The target is 7,8-dihydroneopterin aldolase from Wohlfahrtiimonas: MDTVIIRNLKAEAIIGIYDFERVAKQPVIISLEMAWDNKKPASTEDIADALDYEKVSKSVKALIESSSFQLVETLAETIAEHVLTTYGTQSLYLELKKPNAIDFTDYVGLSMTRTRADYA

The starting design is a 79-residue minibinder: GPSKEDILRVIKAVEEGKLSPEIKRLLQKIIRNNLGDDYAIIAFPTKNGYEFVLYNADTEEYEELNAKQAADLLREFIQ

Modelled complex:
């Protein structure tokens, strides 16, 4: 299945359980690979047939920057469900990175694959 | 488009703080049908239910809504 890619969407969020994390935003970096039939928009040249990655990126950035979850797992799950319930993709891969969490790493984080069935 | 009955179902779910994924999908359809395709609503689970962000991709503005405010908005879509 073809995908539409959002790579390294940069946002800032309140995320974590420590007192300093509850009062100051930290960088969060999100990547999405969303299942989409790219042959159709390629053949019609109709933007309505394409997955609008600009709208997805902007709403996901707004979600992250409005959130205050304790666990990255909850934030990631919320993003995946939002994208699957709001936009027409049936399946996605999501990677979430915290580049500033552990200073002797480049980043820590998680990845997941979710489908619309996961949120049926 | 979403029926009046669909909108009433979503209002009840918002007020009760129990948003299944099916209800979340229906909520998105209701928002886009009544406000346009540039709008999305984001539901954030909290300890006591949900809070919401109504986002407009064209203007890049958003509005934070509590459950009552979200339900009131949805009631405006019922004729």
């Amino acid at each position: 299945m073809d995908t539409v890619i959002i790579r390294n969407l940069k946002a800032e969020a309140i995320i974590g359980i420590y007192d300093f994390e509850r009062v100051a935003k930290q960088p969060v970096i999100i990547s999405l690979e969303m299942a989409w039939d790219n042959k159709k928009p390629a053949s019609t040249e109709d933007i309505a047939d394409a997955l609008d990655y600009e709208k997805v990126s902007k709403s996901v950035k707004a979600l992250i920057e409005s959130s205050s979850f304790q666990l990255v797992e909850t934030l990631a799950e919320t993003i995946a469900e939002h994208v699957l319930t709001t936009y027409g993709t049936q399946s996605l891969y999501l990677e979430l990175k915290k580049p500033n969490a552990i200073d002797f790493t480049d980043y820590v984080g998680l990845s997941m694959t979710r489908t619309r069935a996961d949120y049926a | 488009g979403p029926s009046k009955e669909d909108i009433l179902r979503v209002i009840k779910a918002v007020e009760e703080g129990k948003l299944s994924p099916e209800i979340k999908r229906l909520l998105q359809k209701i928002i886009r049908n009544n406000l346009g395709d540039d709008y999305a609503i984001i539901a954030f689970p909290t300890k006591n239910g949900y809070e919401f962000v109504l986002y407009n991709a064209d203007t890049e503005e958003y509005e934070e809504l509590n459950a009552k405010q979200a339900a009131d908005l949805l009631r405006e879509f019922i004729q």

The site is mostly helical. The binder's strands and loops cover the target from Lys55 to Phe69, while its second helix lies against target Glu81, Thr85 and Thr86, near Arg116 and Tyr119. Nothing here has been assayed, so all structures and effects on binding are computed predictions. Each variant is built from, and compared with, the best design so far, which I call the reference. Swaps always refer to binder positions.

## Variant 1: K24Y/D37S

Binder Lys24, on the second helix, forms a salt bridge with target Glu81, and binder Asp37, in a loop, hydrogen-bonds through its backbone to target Lys55. Modelled with the target, K24Y/D37S looks like a far weaker binder. It has no reliable pose to inspect, but tyrosine cannot replace lysine's charge, so the missing salt bridge is a reasonable suspect. The start remains the reference.

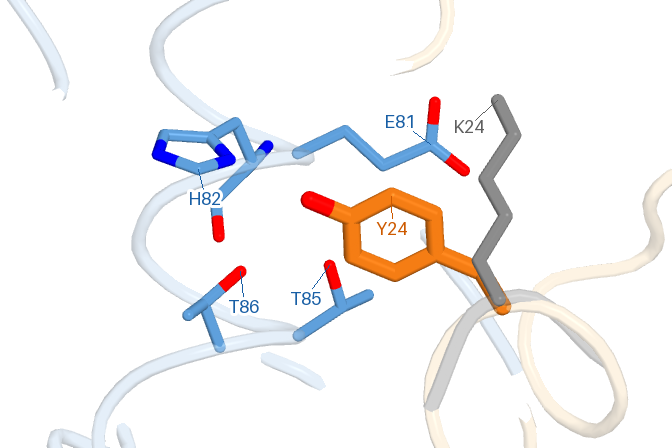
K24Y laid onto the earlier pose, with the old side chain gray, the new one orange, and target Glu81, His82, Thr85 and Thr86 blue. The close-ups each come from a single predicted structure, whose polar contacts are dashed; the text counts only contacts that most of the models share.

## Variant 2: R25L/I42V

The binder's helical Arg25 rests on target Thr85, hydrogen-bonds to the Tyr119 backbone and sits near the like-charged Arg116. Binder Ile42, on the first strand, contacts target Leu63 and His82. For R25L/I42V, predicted binding is greatly weakened relative to the reference. No dependable pose emerges. Valine may be too short to fill the space at 42, though either swap could be responsible.

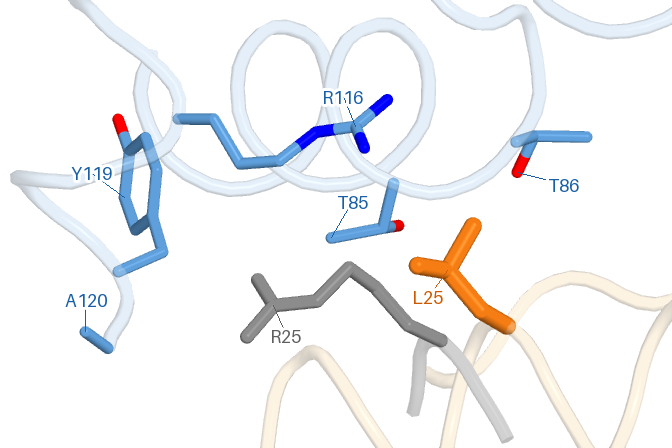
R25L beside target Thr85, Arg116 and Tyr119.

## Variant 3: Y55F

Binder Tyr55, on the second strand, lies across target Lys58, Ser59 and Ala62. With Y55F, the modelled interaction is strongly reinforced, and this becomes the reference. Phenylalanine touches the same residues, so the contacts alone don't explain the gain. Since only the hydroxyl is removed, my inference is that this spot prefers a nonpolar group that is cheaper to bury.

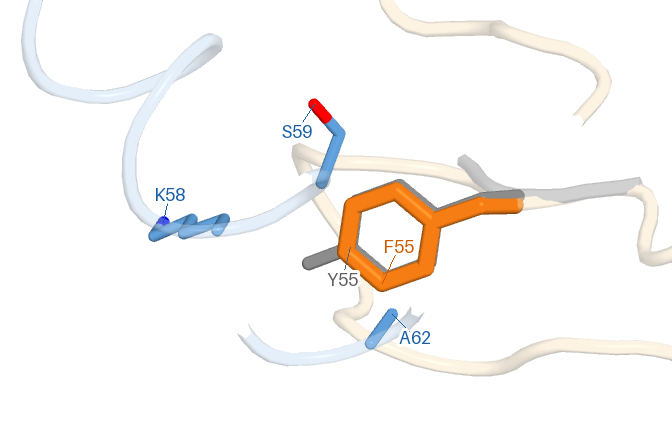
Y55F against target Lys58, Ser59 and Ala62.

## Variant 4: P21A/A57T

Pro21, in the binder's second helix, touches target Tyr119 and Ala120. Binder loop residue Ala57 meets target Lys55 and makes a backbone hydrogen bond to Lys58. The prediction for P21A/A57T is that binding goes up, so both swaps carry forward. Ala21 still touches target Tyr119, and Thr57 repeats alanine's contacts. Removing proline may let the backbone settle better, but neither swap is tested alone.

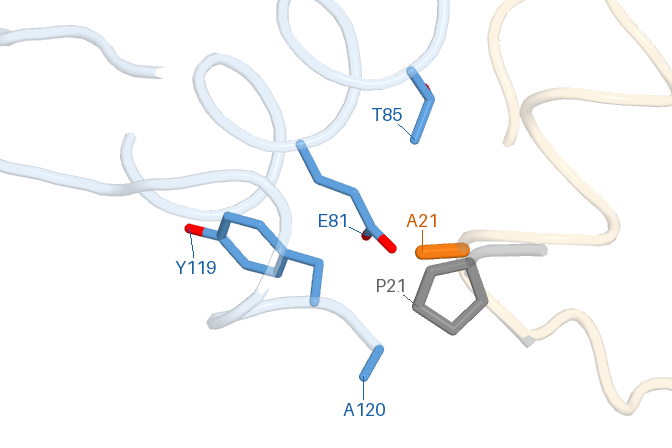
P21A near target Glu81, Thr85, Tyr119 and Ala120.

## Variant 5: I42H/F44R

On the binder's first strand, Ile42 now contacts target Ala62 and Leu63, while Phe44 covers target Leu63, Ser66, Ser67 and Phe69. With I42H/F44R in place, the target is predicted to be engaged far worse than by the reference. The binder cannot be placed with confidence. Most likely, a polar ring and a charged side chain suit this largely hydrophobic patch poorly.

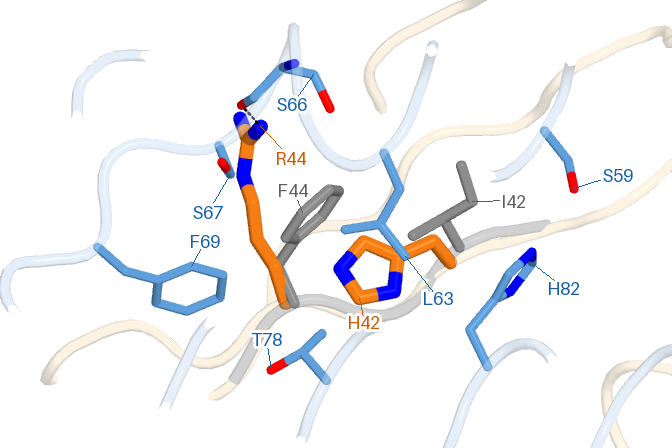
I42H/F44R with target Leu63, Ser66, Phe69 and His82.

## Variant 6: E22A/R25E

Binder Glu22 has no steady partner on the target. Arg25, on the same helix, touches target Thr85 and remains close to Arg116. E22A/R25E is computed to favor binding, and both swaps join the reference. Glu25 keeps the Thr85 contact and forms a salt bridge with target Arg116, while Ala22 only grazes target Arg116 and Ala120. Turning repulsion into attraction is the likeliest explanation, although Ala22 may contribute.

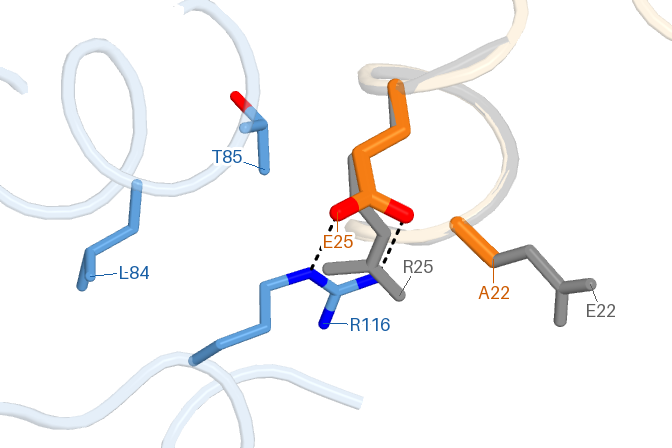
E22A/R25E alongside target Leu84, Thr85 and Arg116.

## Variant 7: A21Y/A40K

Binder Ala21 touches target Tyr119 and shares a backbone-to-backbone hydrogen bond with Ala120. Ala40, on the binder's first strand, just reaches target Thr86 and Tyr87. In the model, A21Y/A40K appears to be a weaker binder.

Yet Tyr21 contacts target Glu81, Leu84, Thr85, Arg116 and Tyr119 and hydrogen-bonds to the Leu84 backbone. Lys40 settles against target Thr86 and Tyr87, and binder Asp37 gains a salt bridge to target Lys55. However, the Ala120 bond disappears, as does the one from binder Arg32 to target Thr86. The added bulk may be nudging the helix out of position.

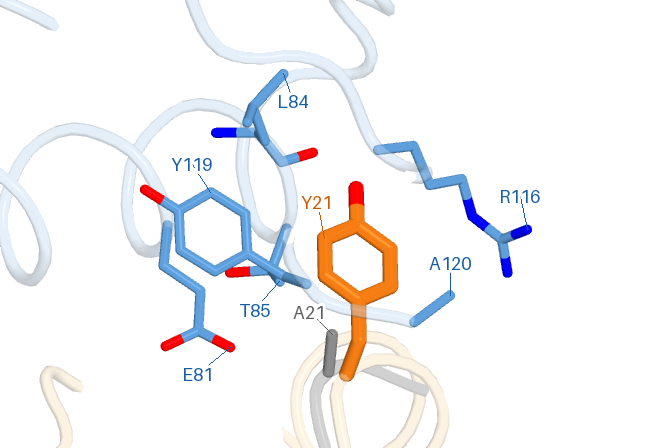
A21Y among target Glu81, Leu84, Thr85, Arg116 and Tyr119.

## Variant 8: F44L/F55L

Binder Phe44 spans target Leu63, Ser66, Ser67 and Phe69, and binder Phe55 covers target Lys58, Ser59 and Ala62. For F44L/F55L, predicted binding improves, making this the new reference. Leu44 retains target Leu63 and Ser66, Leu55 retains target Ser59 and Ala62, and binder Ile42 now reaches Ser59 too. The leucines touch less but may let the sheet sit closer to the target helix. Their separate contributions are unknown.

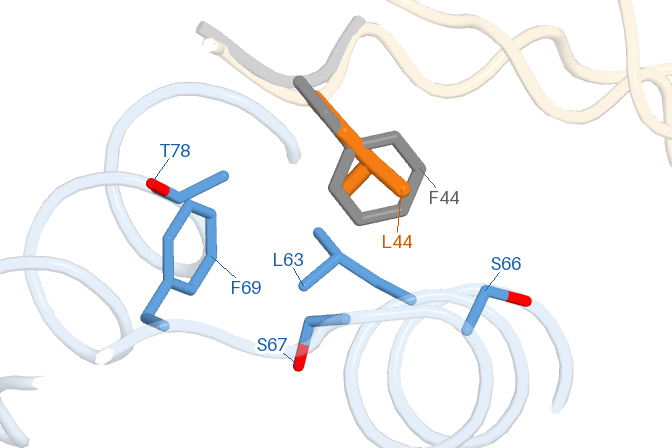
F44L facing target Leu63, Ser66, Ser67 and Phe69.

## Variant 9: D37L/D58S

Both aspartates sit in binder loops, where the Asp37 backbone bonds to target Lys55 and Asp58 brushes target Lys58. D37L/D58S leaves the predicted interaction essentially undisturbed, so the reference stays. Leu37 and Ser58 preserve those contacts, which makes sense because a backbone hydrogen bond need not depend on the side chain.

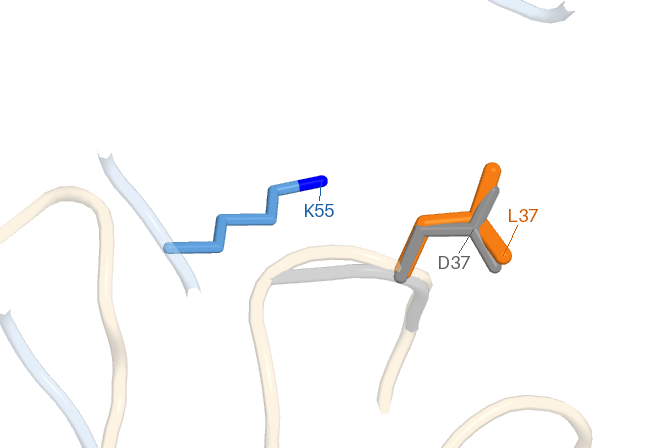
D37L next to target Lys55.

## Variant 10: D58Q

Here binder Asp58, with its glancing contact to target Lys58, changes alone. The computed call for D58Q is that binding is about flat, and the swap is not kept. Glutamine makes equally little contact, suggesting that this position is peripheral.

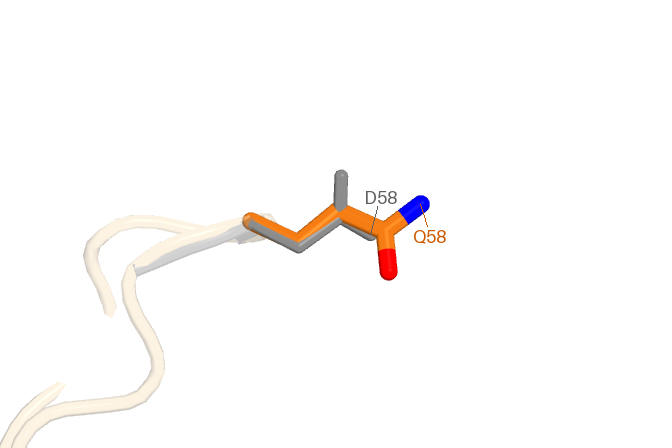
D58Q, with no target residue close enough to be drawn.

## Variant 11: L55P/E60L

Binder Leu55 sits against target Ser59 and Ala62, and Glu60, on the binder's third strand, forms a salt bridge with target Lys58. L55P/E60L is expected to engage the target less well than the reference does. Both new residues keep those neighbors, but the bridge is gone. Binder Ile42 and Leu44 lose contacts, while binder Val53, Thr57 and Tyr62 gain some. Proline may distort the strand, compounding the lost charge pair.

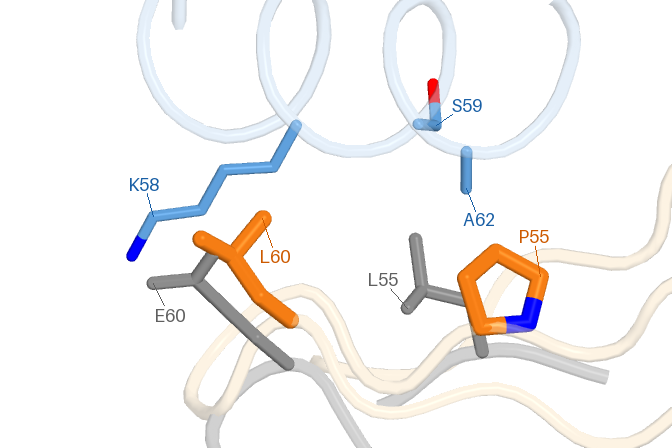
L55P/E60L opposite target Lys58, Ser59 and Ala62.

## Variant 12: S20P/K24F

Binder loop residue Ser20 skims target Ala120, while binder Lys24 contacts target Thr85 and pairs with Glu81. S20P/K24F is predicted to disfavor binding heavily. Pro20 has no steady contact, and Phe24 still lies against Glu81 and Thr85 but without a salt bridge. Binder Pro45 picks up target Thr78. Both aromatic swaps at 24 accompany large losses, which points to the charge, though each comes with another edit.

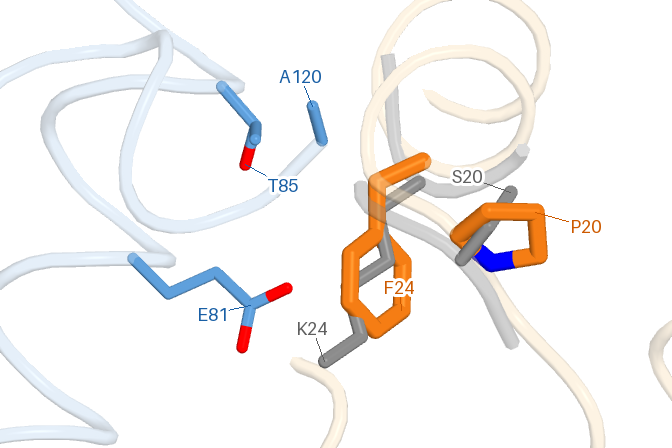
S20P/K24F near target Glu81, Thr85 and Ala120.

## Variant 13: R32K/L44T

Arg32, on the binder's second helix, hydrogen-bonds to the backbone of target Thr86, and binder Leu44 contacts target Leu63 and Ser66. As modelled, R32K/L44T seems to bind more weakly. Lys32 hardly reaches Thr86, and Thr44 trades leucine's partners for target Phe69. I suspect that small, polar threonine covers Leu63 poorly, but cannot exclude a cost from Lys32.

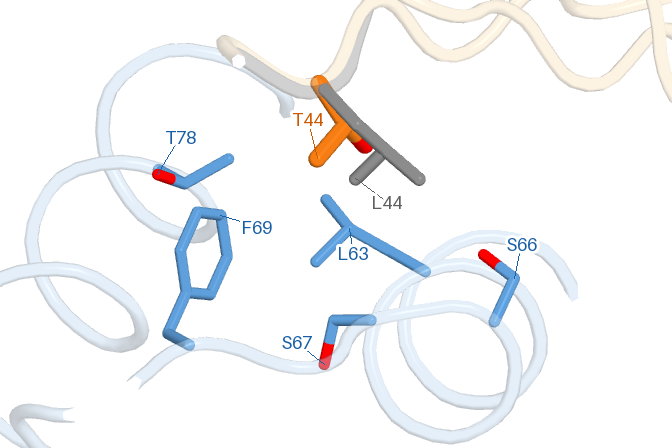
L44T with target Leu63, Ser66 and Phe69.

## Variant 14: D38K/Y62Q

Binder loop residue Asp38 forms a salt bridge with target Lys55, and Tyr62, on the binder's third strand, lightly touches target Ser66. For D38K/Y62Q, predicted binding is roughly unchanged, and the reference stands. Lys38 merely grazes Lys55, while Gln62 brushes target Ala62 and Ser66. This bridge seems dispensable, perhaps because water competes well for a charge pair on a loop.

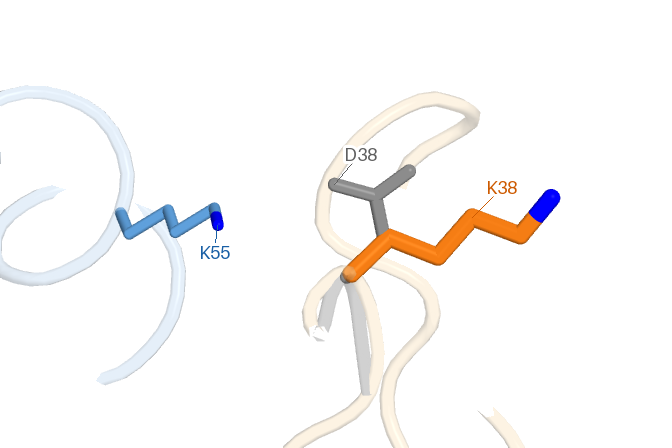
D38K beside target Lys55.

## Variant 15: R32Y/D37Q

Binder Arg32 bonds to the backbone of target Thr86, and the backbone of binder Asp37 bonds to target Lys55. The computed interaction is about the same after R32Y/D37Q, so neither swap is kept. Gln37 preserves its bond, but Tyr32 only skims target Thr86 and Tyr87, and binder Gln28 also loses its hydrogen bond to Thr86. Those bonds to Thr86 apparently contribute little.

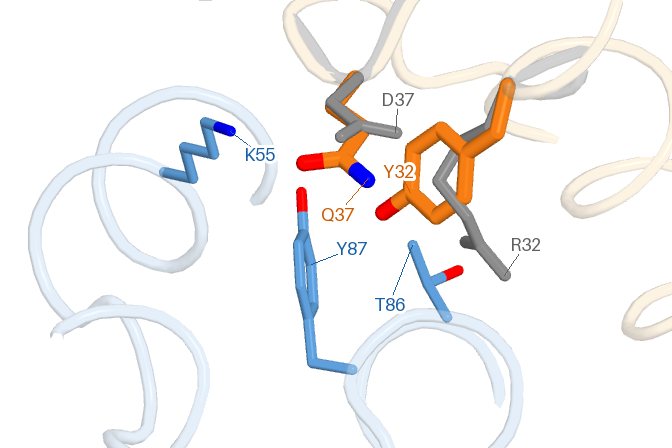
R32Y/D37Q with target Lys55, Thr86 and Tyr87.

## Variant 16: A21I/R32V

Binder Ala21 meets target Tyr119 and bonds to Ala120, while binder Arg32 bonds to target Thr86. The prediction for A21I/R32V is that binding goes down. Ile21 touches target Thr85, Arg116 and Tyr119 but loses the Ala120 bond, and Val32 has no steady partner. Binder Gln28 loses its Thr86 bond, and binder Ile42 leaves target Ala62. Since variant 15 tolerates losing the Thr86 bonds, bulk at 21 is the likelier cause.

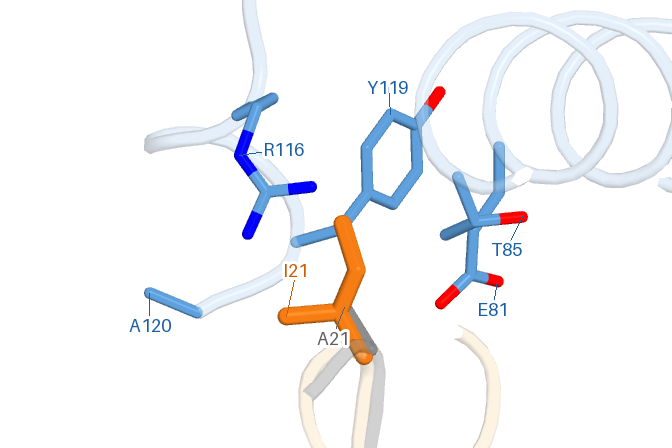
A21I among target Thr85, Arg116, Tyr119 and Ala120.

## Variant 17: A21L/E60R

Binder Ala21 sits by target Tyr119 and Ala120, and binder Glu60 pairs with target Lys58. With A21L/E60R, modelled engagement of the target is far poorer than the reference's. Leu21 contacts target Thr85, Arg116 and Tyr119 without the Ala120 bond, and Arg60 puts a positive charge against Lys58. Binder Glu25 and Ile42 lose packing against target Arg116 and Ser59, respectively, while binder Pro45 gains target Thr78. Crowding and repulsion probably combine here.

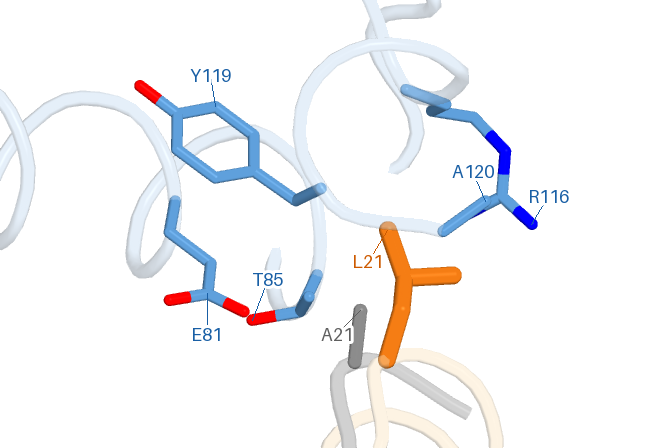
A21L near target Thr85, Arg116, Tyr119 and Ala120.

## Variant 18: Q28M/Y62T

The binder's helical Gln28 rests on target Thr86 and hydrogen-bonds to it, while binder Tyr62 just reaches target Ser66. Q28M/Y62T has a roughly neutral influence on predicted binding and is not kept. Met28 retains the contact without the bond, and Thr62 grazes target Ala62. Again, hydrogen bonding to Thr86 looks optional.

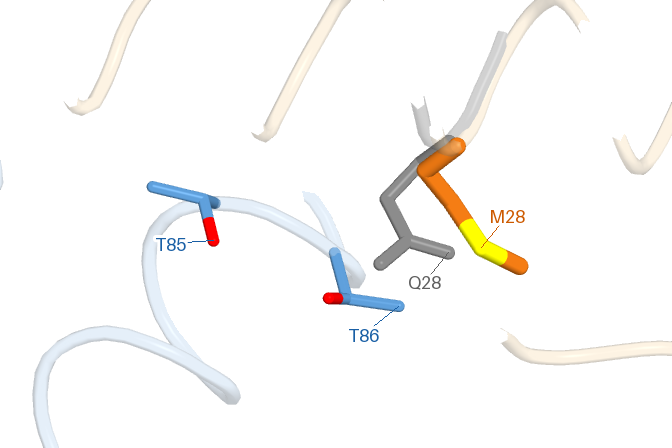
Q28M beside target Thr85 and Thr86.

## What this target wants

The best design is variant 8, which carries P21A/E22A/R25E/F44L/Y55L/A57T relative to the start. It is predicted to bind far better than the start, with a confidently modelled interface.

Its sequence is: GPSKEDILRVIKAVEEGKLSAAIKELLQKIIRNNLGDDYAIIALPTKNGYEFVLLNTDTEEYEELNAKQAADLLREFIQ

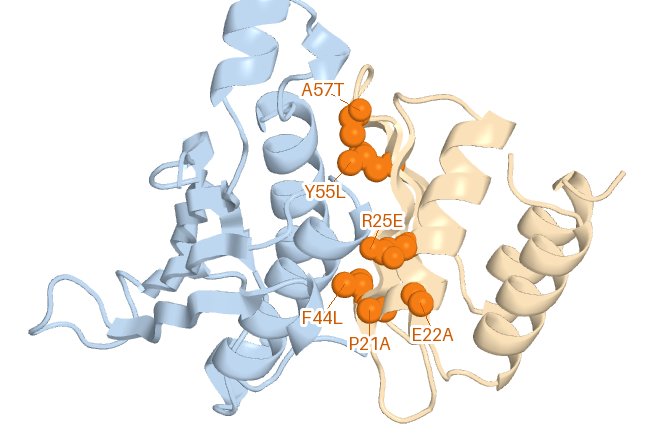
The whole final complex, with the target pale blue, the binder pale orange and the side chains that differ from the start as orange spheres.

The predictions favor a hydrophobic sheet face, with binder Ile42, Leu44 and Leu55 against the target helix around Ser59, Ala62 and Leu63. Leucines at 44 and 55 together do better than phenylalanines, and phenylalanine at 55 does far better than tyrosine. They also favor complementary charges, pairing binder Lys24 with target Glu81, binder Glu25 with target Arg116, and binder Glu60 with target Lys58. Binder position 21 seems best kept small, with alanine allowing a backbone bond to target Ala120.

Binder positions 28, 37, 38, 58 and 62 appear tolerant of the swaps tried, and 32 accepts tyrosine. The predictions argue against bulk at 21, aromatics at 24, polar or charged residues at 42 and 44, proline at 55, and removing the acid at 60. Most swaps come in pairs, so these position-by-position preferences remain inferences.